Substitutions in a minibinder for RecX

The target is the regulatory protein RecX from Chloroflexota.

Target sequence: MAQKITALKVQSRNPQRVNVYLDGEFAFGLSRLVAVWLQEGQELNEEKIADLKAEDAHEVAYQRALNLIVRRMRSGAKIQENLRRHGISEEIIASVVERLERSGMIDDKLFAQAWVENRSEFRPRSKRALAYELRQRGIADEVIDHVLAETMPDEAGLAYQAALKYSRKLNQLDWFEFRRKLSGHLARRGFSYDIVIAVVDRVWAELRSNVPSGNNLTDSEVLP

Starting binder sequence: MKDRIERSKKLRKRFIKALLEFIIRFQDSDDDSDKIRKMMVELLYLYDIAVALLDELEKEEEKR

Folding the sequences together gives this model.
């Protein structure tokens, strides 16, 4: 039995949703995108109503996935787990994942690359620390290992860059305090002991060559 | 024509990667503004619509 659209009203608190009125009464809500082709006076049979509700269910699930991505970037597997926990059918989950993969919003390799590039530029970390972070986001070890080998061939160089950046805060310290603070900083970022020692020694030597006063008192009096 | 479609697909991948990098920077910021987060979701949604439109246009050109 067909019913007539008597009103289409945008929700006041959610302008992306439209309330559909059939034969004078509220019937259901739809995503505005789904409702864009509907017109007042249009007749809908039961099959079309079911199709519209199914389209809306897909859009609602898709919006949930987008919110997950923005709140915390994560793997496609983690997104699927969340959708499943909220009672979303496997059919709709598959449709949402396909849509996200087509647009590139779910691509575990691409995500891992973007993550490593961001951390290397702004928050340098060891391969070990980055692997841990990516695992927490649901990225498989095979993808992690591939991306890290591809993007971080020189882990000692990354540690050196991190040490240079942090050392700008370690002004006017003697060797023992400098070593303690810089070593601690690198260790918290997951760098291995042999890398930390080599990098700290290197940065110390470089800072001394840049000091204009020749205040090597810590070097001449303390270090062998 | 095929060259334009290929370039378009490469640009889409560059665009989405840059967008993901921007989202990562937002997630790391001290400002966890609900308004900014909602705007980011809307940006991703508009991008998805744009991709769908380009896919439909590519289908029409391949039929010719």
């Amino acid at each position: 039995m067909a019913q007539k659209i008597t009103a289409l009203k945008v929700q006041s608190r959610n302008p992306q949703r439209v309330n559909v009125y059939l034969d004078g009464e509220f019937a259901f809500g739809l995503s505005r995108l789904v409702a864009v082709w509907l017109q007042e006076g249009q007749e809908l049979n039961e099959e079309k109503i079911a199709d519209l509700k199914a389209e809306d269910a897909h859009e609602v699930a898709y919006q949930r996935a987008l919110n997950l991505i923005v709140r915390r970037m994560r793997s496609g597997a983690k997104i699927q787990e969340n959708l499943r926990r909220h009672g979303i059918s496997e059919e709709i989950i598959a449709s949402v994942v396909e849509r996200l993969e087509r647009s590139g919003m779910i691509d575990d390799k691409l995500f891992a690359q973007a993550w490593v590039e961001n951390r290397s530029e702004f928050r340098p970390r060891s391969k070990r620390a980055l692997a841990y972070e990516l695992r927490q986001r649901g990225i498989a070890d095979e993808v992690i290992d591939h991306v890290l080998a591809e993007t971080m061939p020189d882990e000692a160089g990354l540690a050196y860059q991190a040490a240079l950046k942090y050392s700008r805060k370690l002004n006017q310290l003697d060797w023992f305090e400098f070593r303690r603070k810089l070593s601690g900083h690198l260790a918290r970022r997951g760098f291995s002991y042999d890398i930390v020692i080599a990098v700290v020694d290197r940065v110390w030597a470089e800072l001394r060559s840049n000091v204009p006063s020749g205040n090597n008192l810590t070097d001449s009096e303390v270090l062998p | 024509m095929k060259d334009r479609i290929e370039r378009s697909k490469k640009l889409r991948k560059r665009f989405i990667k840059a967008l993901l990098e921007f989202i990562i920077r937002f997630q790391d910021s001290d400002d966890d503004s609900d308004k900014i987060r909602k705007m980011m979701v809307e940006l991703l949604y508009l991008y998805d619509i744009a991709v769908a439109l380009l896919d439909e246009l590519e289908k029409e050109e391949e039929k010719r």

All structures and outcomes here are computed, and no statement about binding has been tested by experiment.

1. The first step is p.Glu21Arg. In the binder's first helix, Glu21 rests on target Ala114, close to the like-charged Glu117. The variant scores above the starting design and becomes the template, the design on which the next substitutions are made. Arg21 forms salt bridges with target Glu117 and Glu121, so the gain probably comes from turning repulsion into attraction.

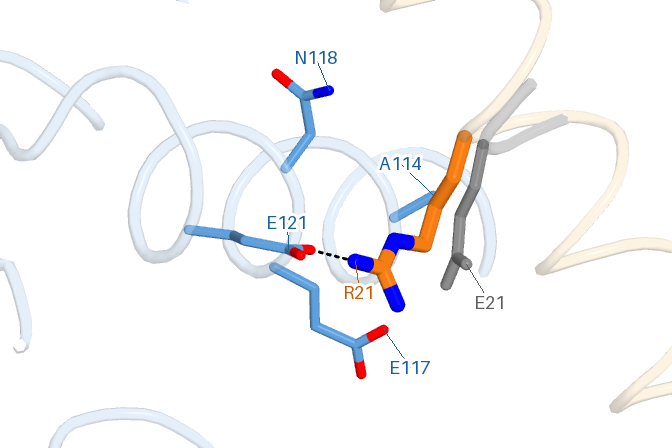
p.Glu21Arg beside target Ala114, Glu117, Asn118 and Glu121, with the old side chain gray, the new one orange and target residues blue. Here and below, any dashes link polar atoms that lie close in one sampled model; some don't hold up in repeat predictions, and the text doesn't count them.

2. Next is p.Lys17Arg + p.Tyr47Phe + p.Ile49Gln. Lys17 pairs with target Glu117. In the second helix, Tyr47 hydrogen-bonds to the backbone of target Ser103, while Ile49 has no steady partner. The result is expected to be a stronger binder and becomes the template. Arg17 keeps the salt bridge and adds a hydrogen bond to target Gln113, Phe47 still lies against Ser103, and Gln49 reaches target Leu33. Any of these could contribute.

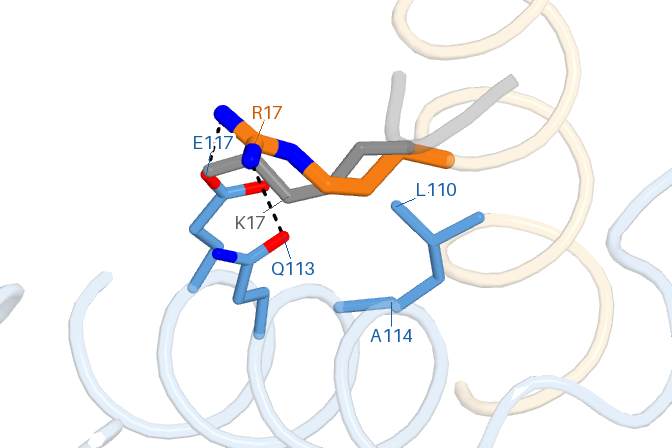
p.Lys17Arg with target Leu110, Gln113, Ala114 and Glu117.

3. In p.Ile16Gly + p.Arg25Ala + p.Met40Leu, the old side chains touch the target at Gly104 and Met105, at Phe122, and at Val70, respectively. This variant scores below the template and is dropped. Leu40 still meets Val70, but Gly16 and Ala25 only graze the target. Lost packing may matter, as may glycine's tendency to loosen a helix.

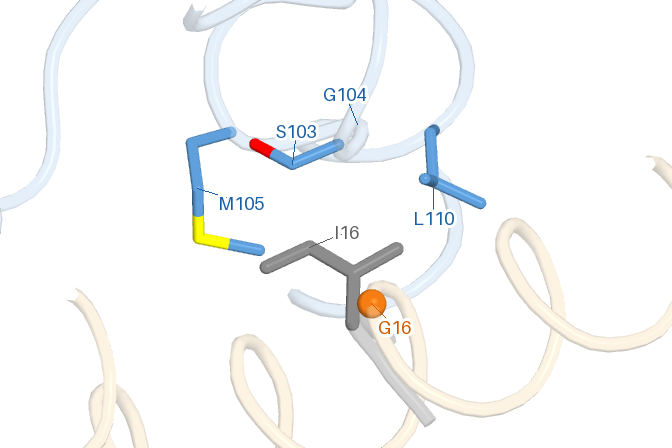
p.Ile16Gly near target Ser103, Gly104, Met105 and Leu110.

4. This step combines p.Asp28Glu + p.Asp34Trp + p.Val41Ala + p.Leu44Arg. Asp28 pairs with target Arg119 and Arg123, and Asp34 has no regular contact. Val41 and Leu44 cover target Leu66, along with Val70 and Met105 respectively. A far weaker binder is expected, so the template stays. No reliable complex emerges. Putting a charge on this hydrophobic patch while shrinking a neighbor is a plausible cause.

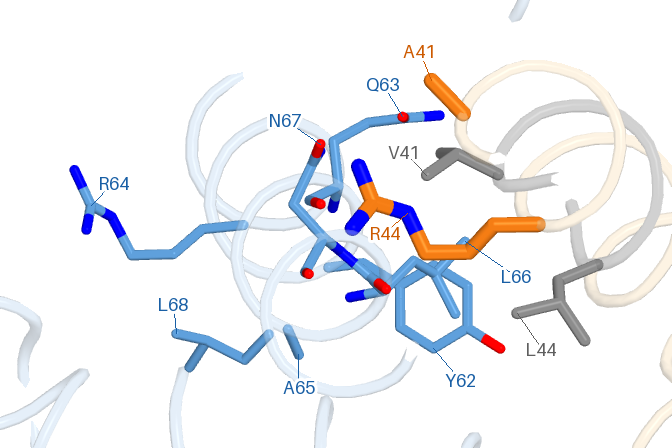
p.Leu44Arg and p.Val41Ala laid onto the template's pose, near target Tyr62, Leu66 and Asn67.

5. With p.Ile16Asn + p.Gln49Asp, the binder changes its contacts with target Gly104 and Met105 at one position and Leu33 at the other. The design scores far below the template and is discarded. Asn16 hydrogen-bonds to the backbone of target Ser103, but Asp49 sits near target Glu59, the binder shifts, and its Arg17 loses Gln113 and Glu117. Repulsion between the acids may be partly responsible.

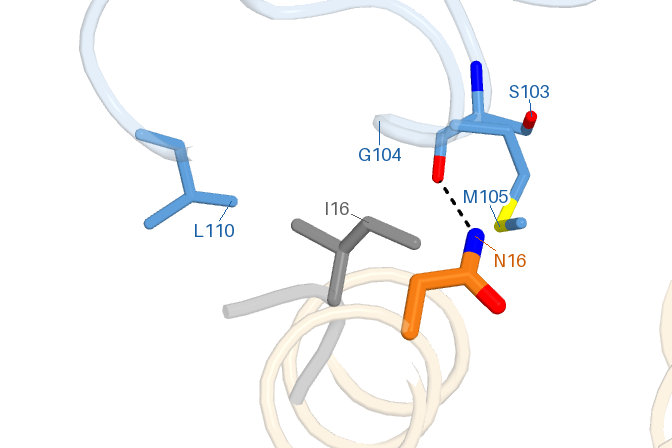
p.Ile16Asn beside target Ser103, Gly104, Met105 and Leu110.

6. The pair p.Asp48Trp + p.Asp55Trp replaces acids on the second helix. Asp48 hydrogen-bonds to target Tyr62 and pairs with Arg99 and Arg102, and Asp55 also pairs with Arg102. The variant is expected to be a much weaker binder and is not kept. Its placement is uncertain, but tryptophan cannot form those salt bridges and may also be too bulky.

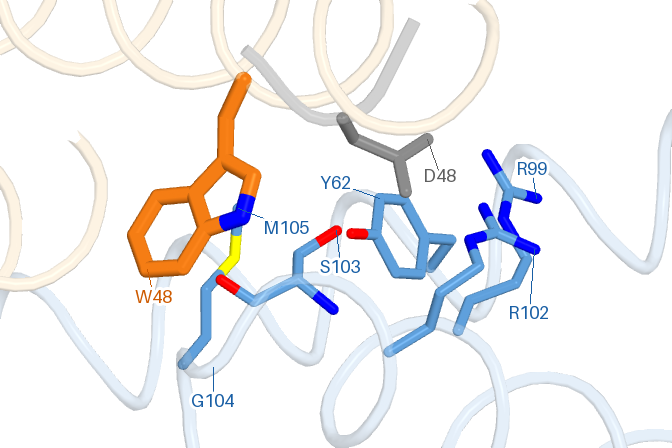
p.Asp48Trp laid onto the template's pose, near target Tyr62, Arg99 and Arg102.

7. Both helices change in p.Arg17Ala + p.Gln27Gly + p.Arg37Met + p.Leu44Asn. On the target, Arg17 holds Gln113 and Glu117, Gln27 bonds to the backbone of Ile69 and Val70, Arg37 bonds to Asn67, and Leu44 covers Leu66 and Met105. Scoring far below the template, this design is set aside. It has no dependable binding pose, probably because polar anchors and hydrophobic packing disappear together.

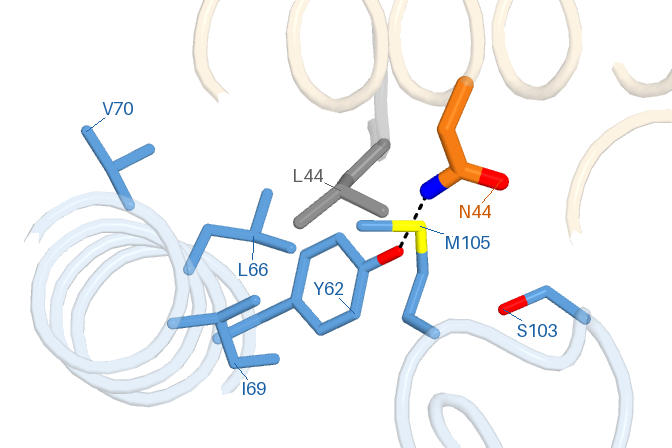
p.Leu44Asn with target Tyr62, Leu66, Val70 and Met105.

8. The single substitution p.Arg25Ser removes a side chain lying against target Phe122. It scores about level with the template, which is retained. Ser25 hydrogen-bonds to target Asn118, as does the backbone of binder Arg21. These bonds may offset the lost packing, or the arginine may have contributed little.

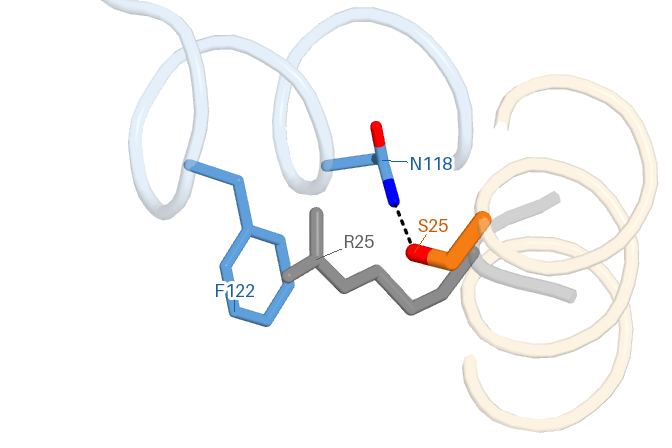
p.Arg25Ser with target Asn118 and Phe122.

9. Next comes p.Arg25Leu + p.Phe26Tyr + p.Asp28Glu + p.Lys63Ala. Arg25 touches target Phe122 and Asp28 pairs with target Arg119 and Arg123, whereas Phe26 and Lys63 have no lasting contacts. The combination scores above the template and replaces it. On the target, Leu25 rests on Phe122, Tyr26 reaches Val70, and Glu28 keeps Arg119 and meets Trp115 but loses Arg123. Ala63 makes no steady contact, and binder Arg21 gains bonds to Asn118. Better packing may explain the gain, though no substitution is isolated.

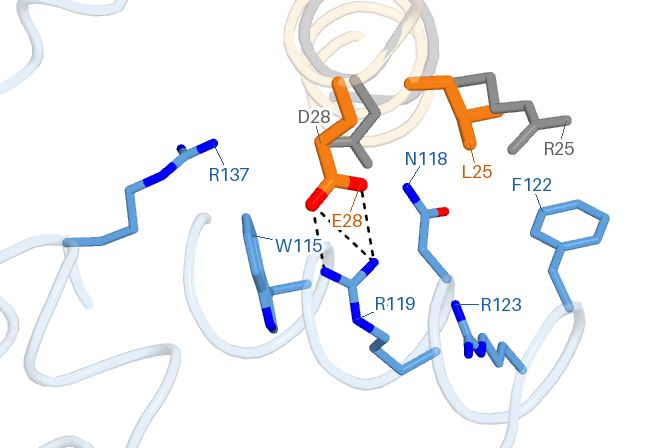
p.Asp28Glu and p.Arg25Leu near target Trp115, Arg119, Phe122 and Arg123.

10. In p.Arg17Val + p.Glu28Asp, the outgoing arginine bonds to target Gln113 and Glu117, and the glutamate contacts target Trp115 and Arg119. Expected binding is essentially unchanged, and the template stands. Val17 lies against target Leu110, Gln113 and Ala114, and Asp28 keeps the Arg119 bridge. Binder Arg14 now pairs with Glu117, which may compensate for losing Arg17.

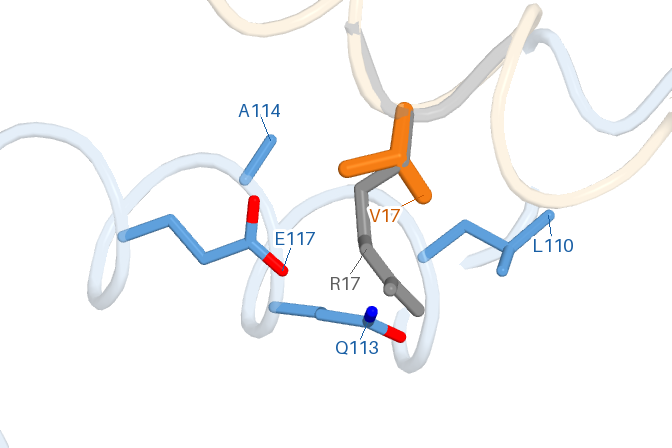
p.Arg17Val with target Leu110, Gln113, Ala114 and Glu117.

11. The step p.Arg17Lys + p.Leu20Ile + p.Ile23Val + p.Leu44Phe alters contacts with the target at Gln113 and Glu117, at Leu110, at Val70, and at Leu66 and Met105, respectively. It is expected to be a weaker binder and goes no further. Lys17 keeps the salt bridge but loses the Gln113 bond, while Ile20, Val23 and Phe44 all touch more of the target. The contacts do not clearly explain the decline.

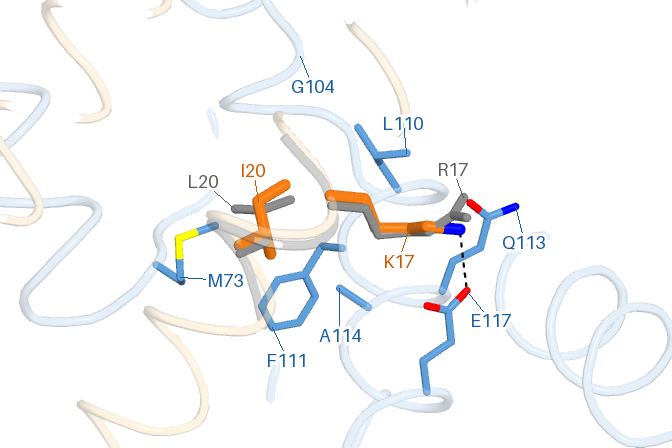
p.Arg17Lys and p.Leu20Ile near target Leu110, Phe111, Gln113 and Glu117.

12. In p.Ile16Tyr + p.Tyr45Leu, the old isoleucine touches target Gly104, and the old tyrosine lies on target Tyr62, Gln63 and Leu66 while bonding to Glu59. The variant scores below the template, which carries on. Tyr16 meets target Ser103. Leu45 keeps the packing but cannot bond to Glu59, and binder Asp48 loses its bond to Tyr62. These polar losses may account for the drop.

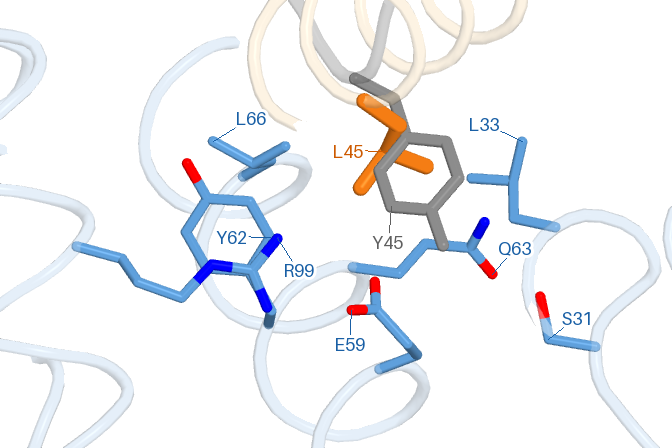
p.Tyr45Leu with target Leu33, Glu59, Tyr62, Gln63 and Leu66.

13. The substitution p.Ile23Pro changes a first-helix residue resting on target Val70. A far weaker binder is expected, and it is rejected. The complex cannot be modelled with confidence. Proline lacks the backbone hydrogen that a helix needs, so it probably distorts this contact-rich stretch.

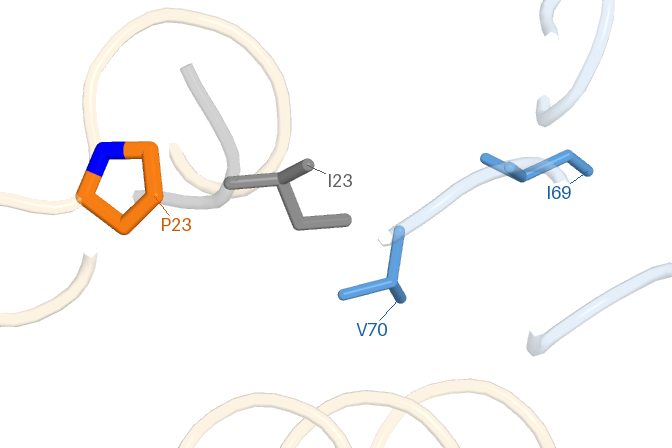
p.Ile23Pro laid onto the template's pose, beside target Ile69 and Val70.

14. This step makes p.Leu20Ile + p.Arg21Leu + p.Arg37Lys + p.Leu44Phe. On the target, Leu20 touches Leu110, Arg21 bonds to Glu117, Asn118 and Glu121, Arg37 bonds to Asn67, and Leu44 covers Leu66 and Met105. The design scores far below the template and is abandoned. Ile20 and Phe44 spread their contacts, but Leu21 merely rests on Asn118 and Lys37 loses Asn67. The missing salt bridges are a likely contributor, consistent with step 1.

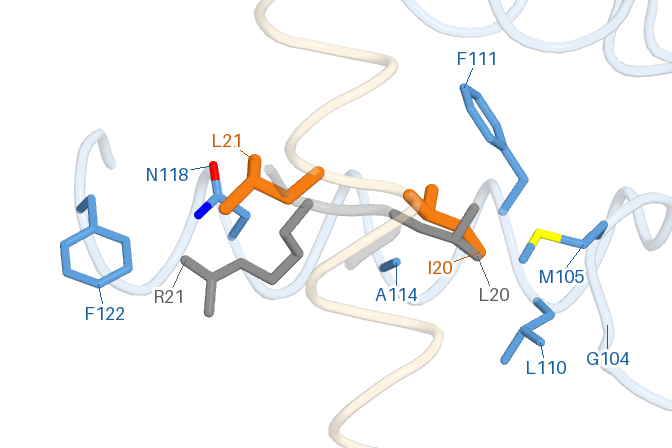
p.Leu20Ile and p.Arg21Leu near target Leu110, Ala114, Asn118 and Phe122.

15. In p.Phe15Val + p.Ile16Ala, the old phenylalanine has no steady target contact and the isoleucine touches target Gly104. This pair scores above the template and is adopted. Val15 also has no partner, and Ala16 only brushes the target, while binder Leu20 gains contact with target Met105. Alanine may make room while supporting the helix better than glycine, but its effect cannot be separated from that of Val15.

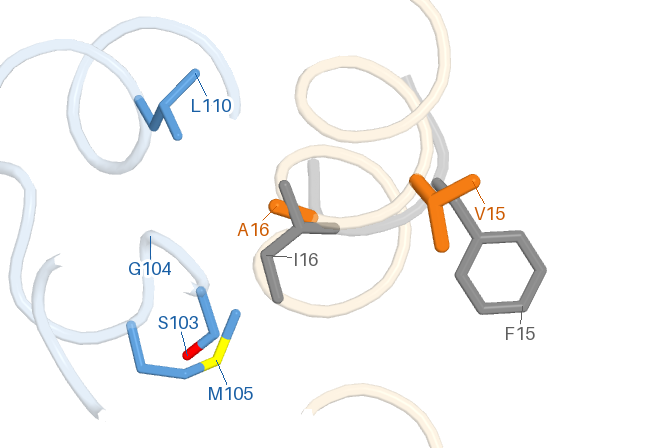
p.Ile16Ala and p.Phe15Val near target Ser103, Gly104, Met105 and Leu110.

The best design carries the substitutions of steps 1, 2, 9 and 15. It scores far above the start, and its interface is predicted with confidence.

Final binder sequence: MKDRIERSKKLRKRVARALLRFIILYQESDDDSDKIRKMMVELLYLFDQAVALLDELEKEEEAR

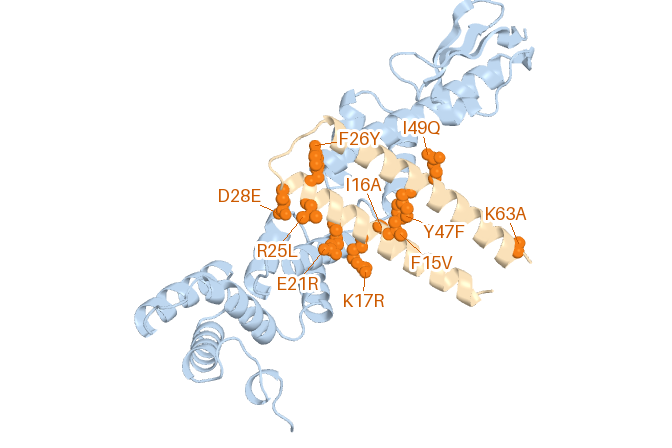
The final complex, with the target pale blue, the binder pale orange and side chains that differ from the start shown as orange spheres.

The predictions favor a hydrophobic center bordered by matched charges. Binder Leu20, Ile23, Ile24, Met40, Val41 and Leu44 cover target Leu66, Val70, Met105, Leu110, Phe111 and Trp115. The clearest single gain is arginine at binder position 21, facing target Glu117 and Glu121. Acids suit binder positions 28, 48 and 55, opposite target Arg119, Arg99 and Arg102. Binder Gln27, Arg37 and Tyr45 supply hydrogen bonds that appear worth keeping. Positions 17 and 25 are more tolerant, and alanine is well accommodated at 16.

The predictions argue against proline at binder position 23 and, less firmly because these came in combinations, against an acid at 49, tryptophan at 48 and 55, and polar, charged or aromatic replacements for Leu44. Touching more of this target does not by itself improve predicted binding.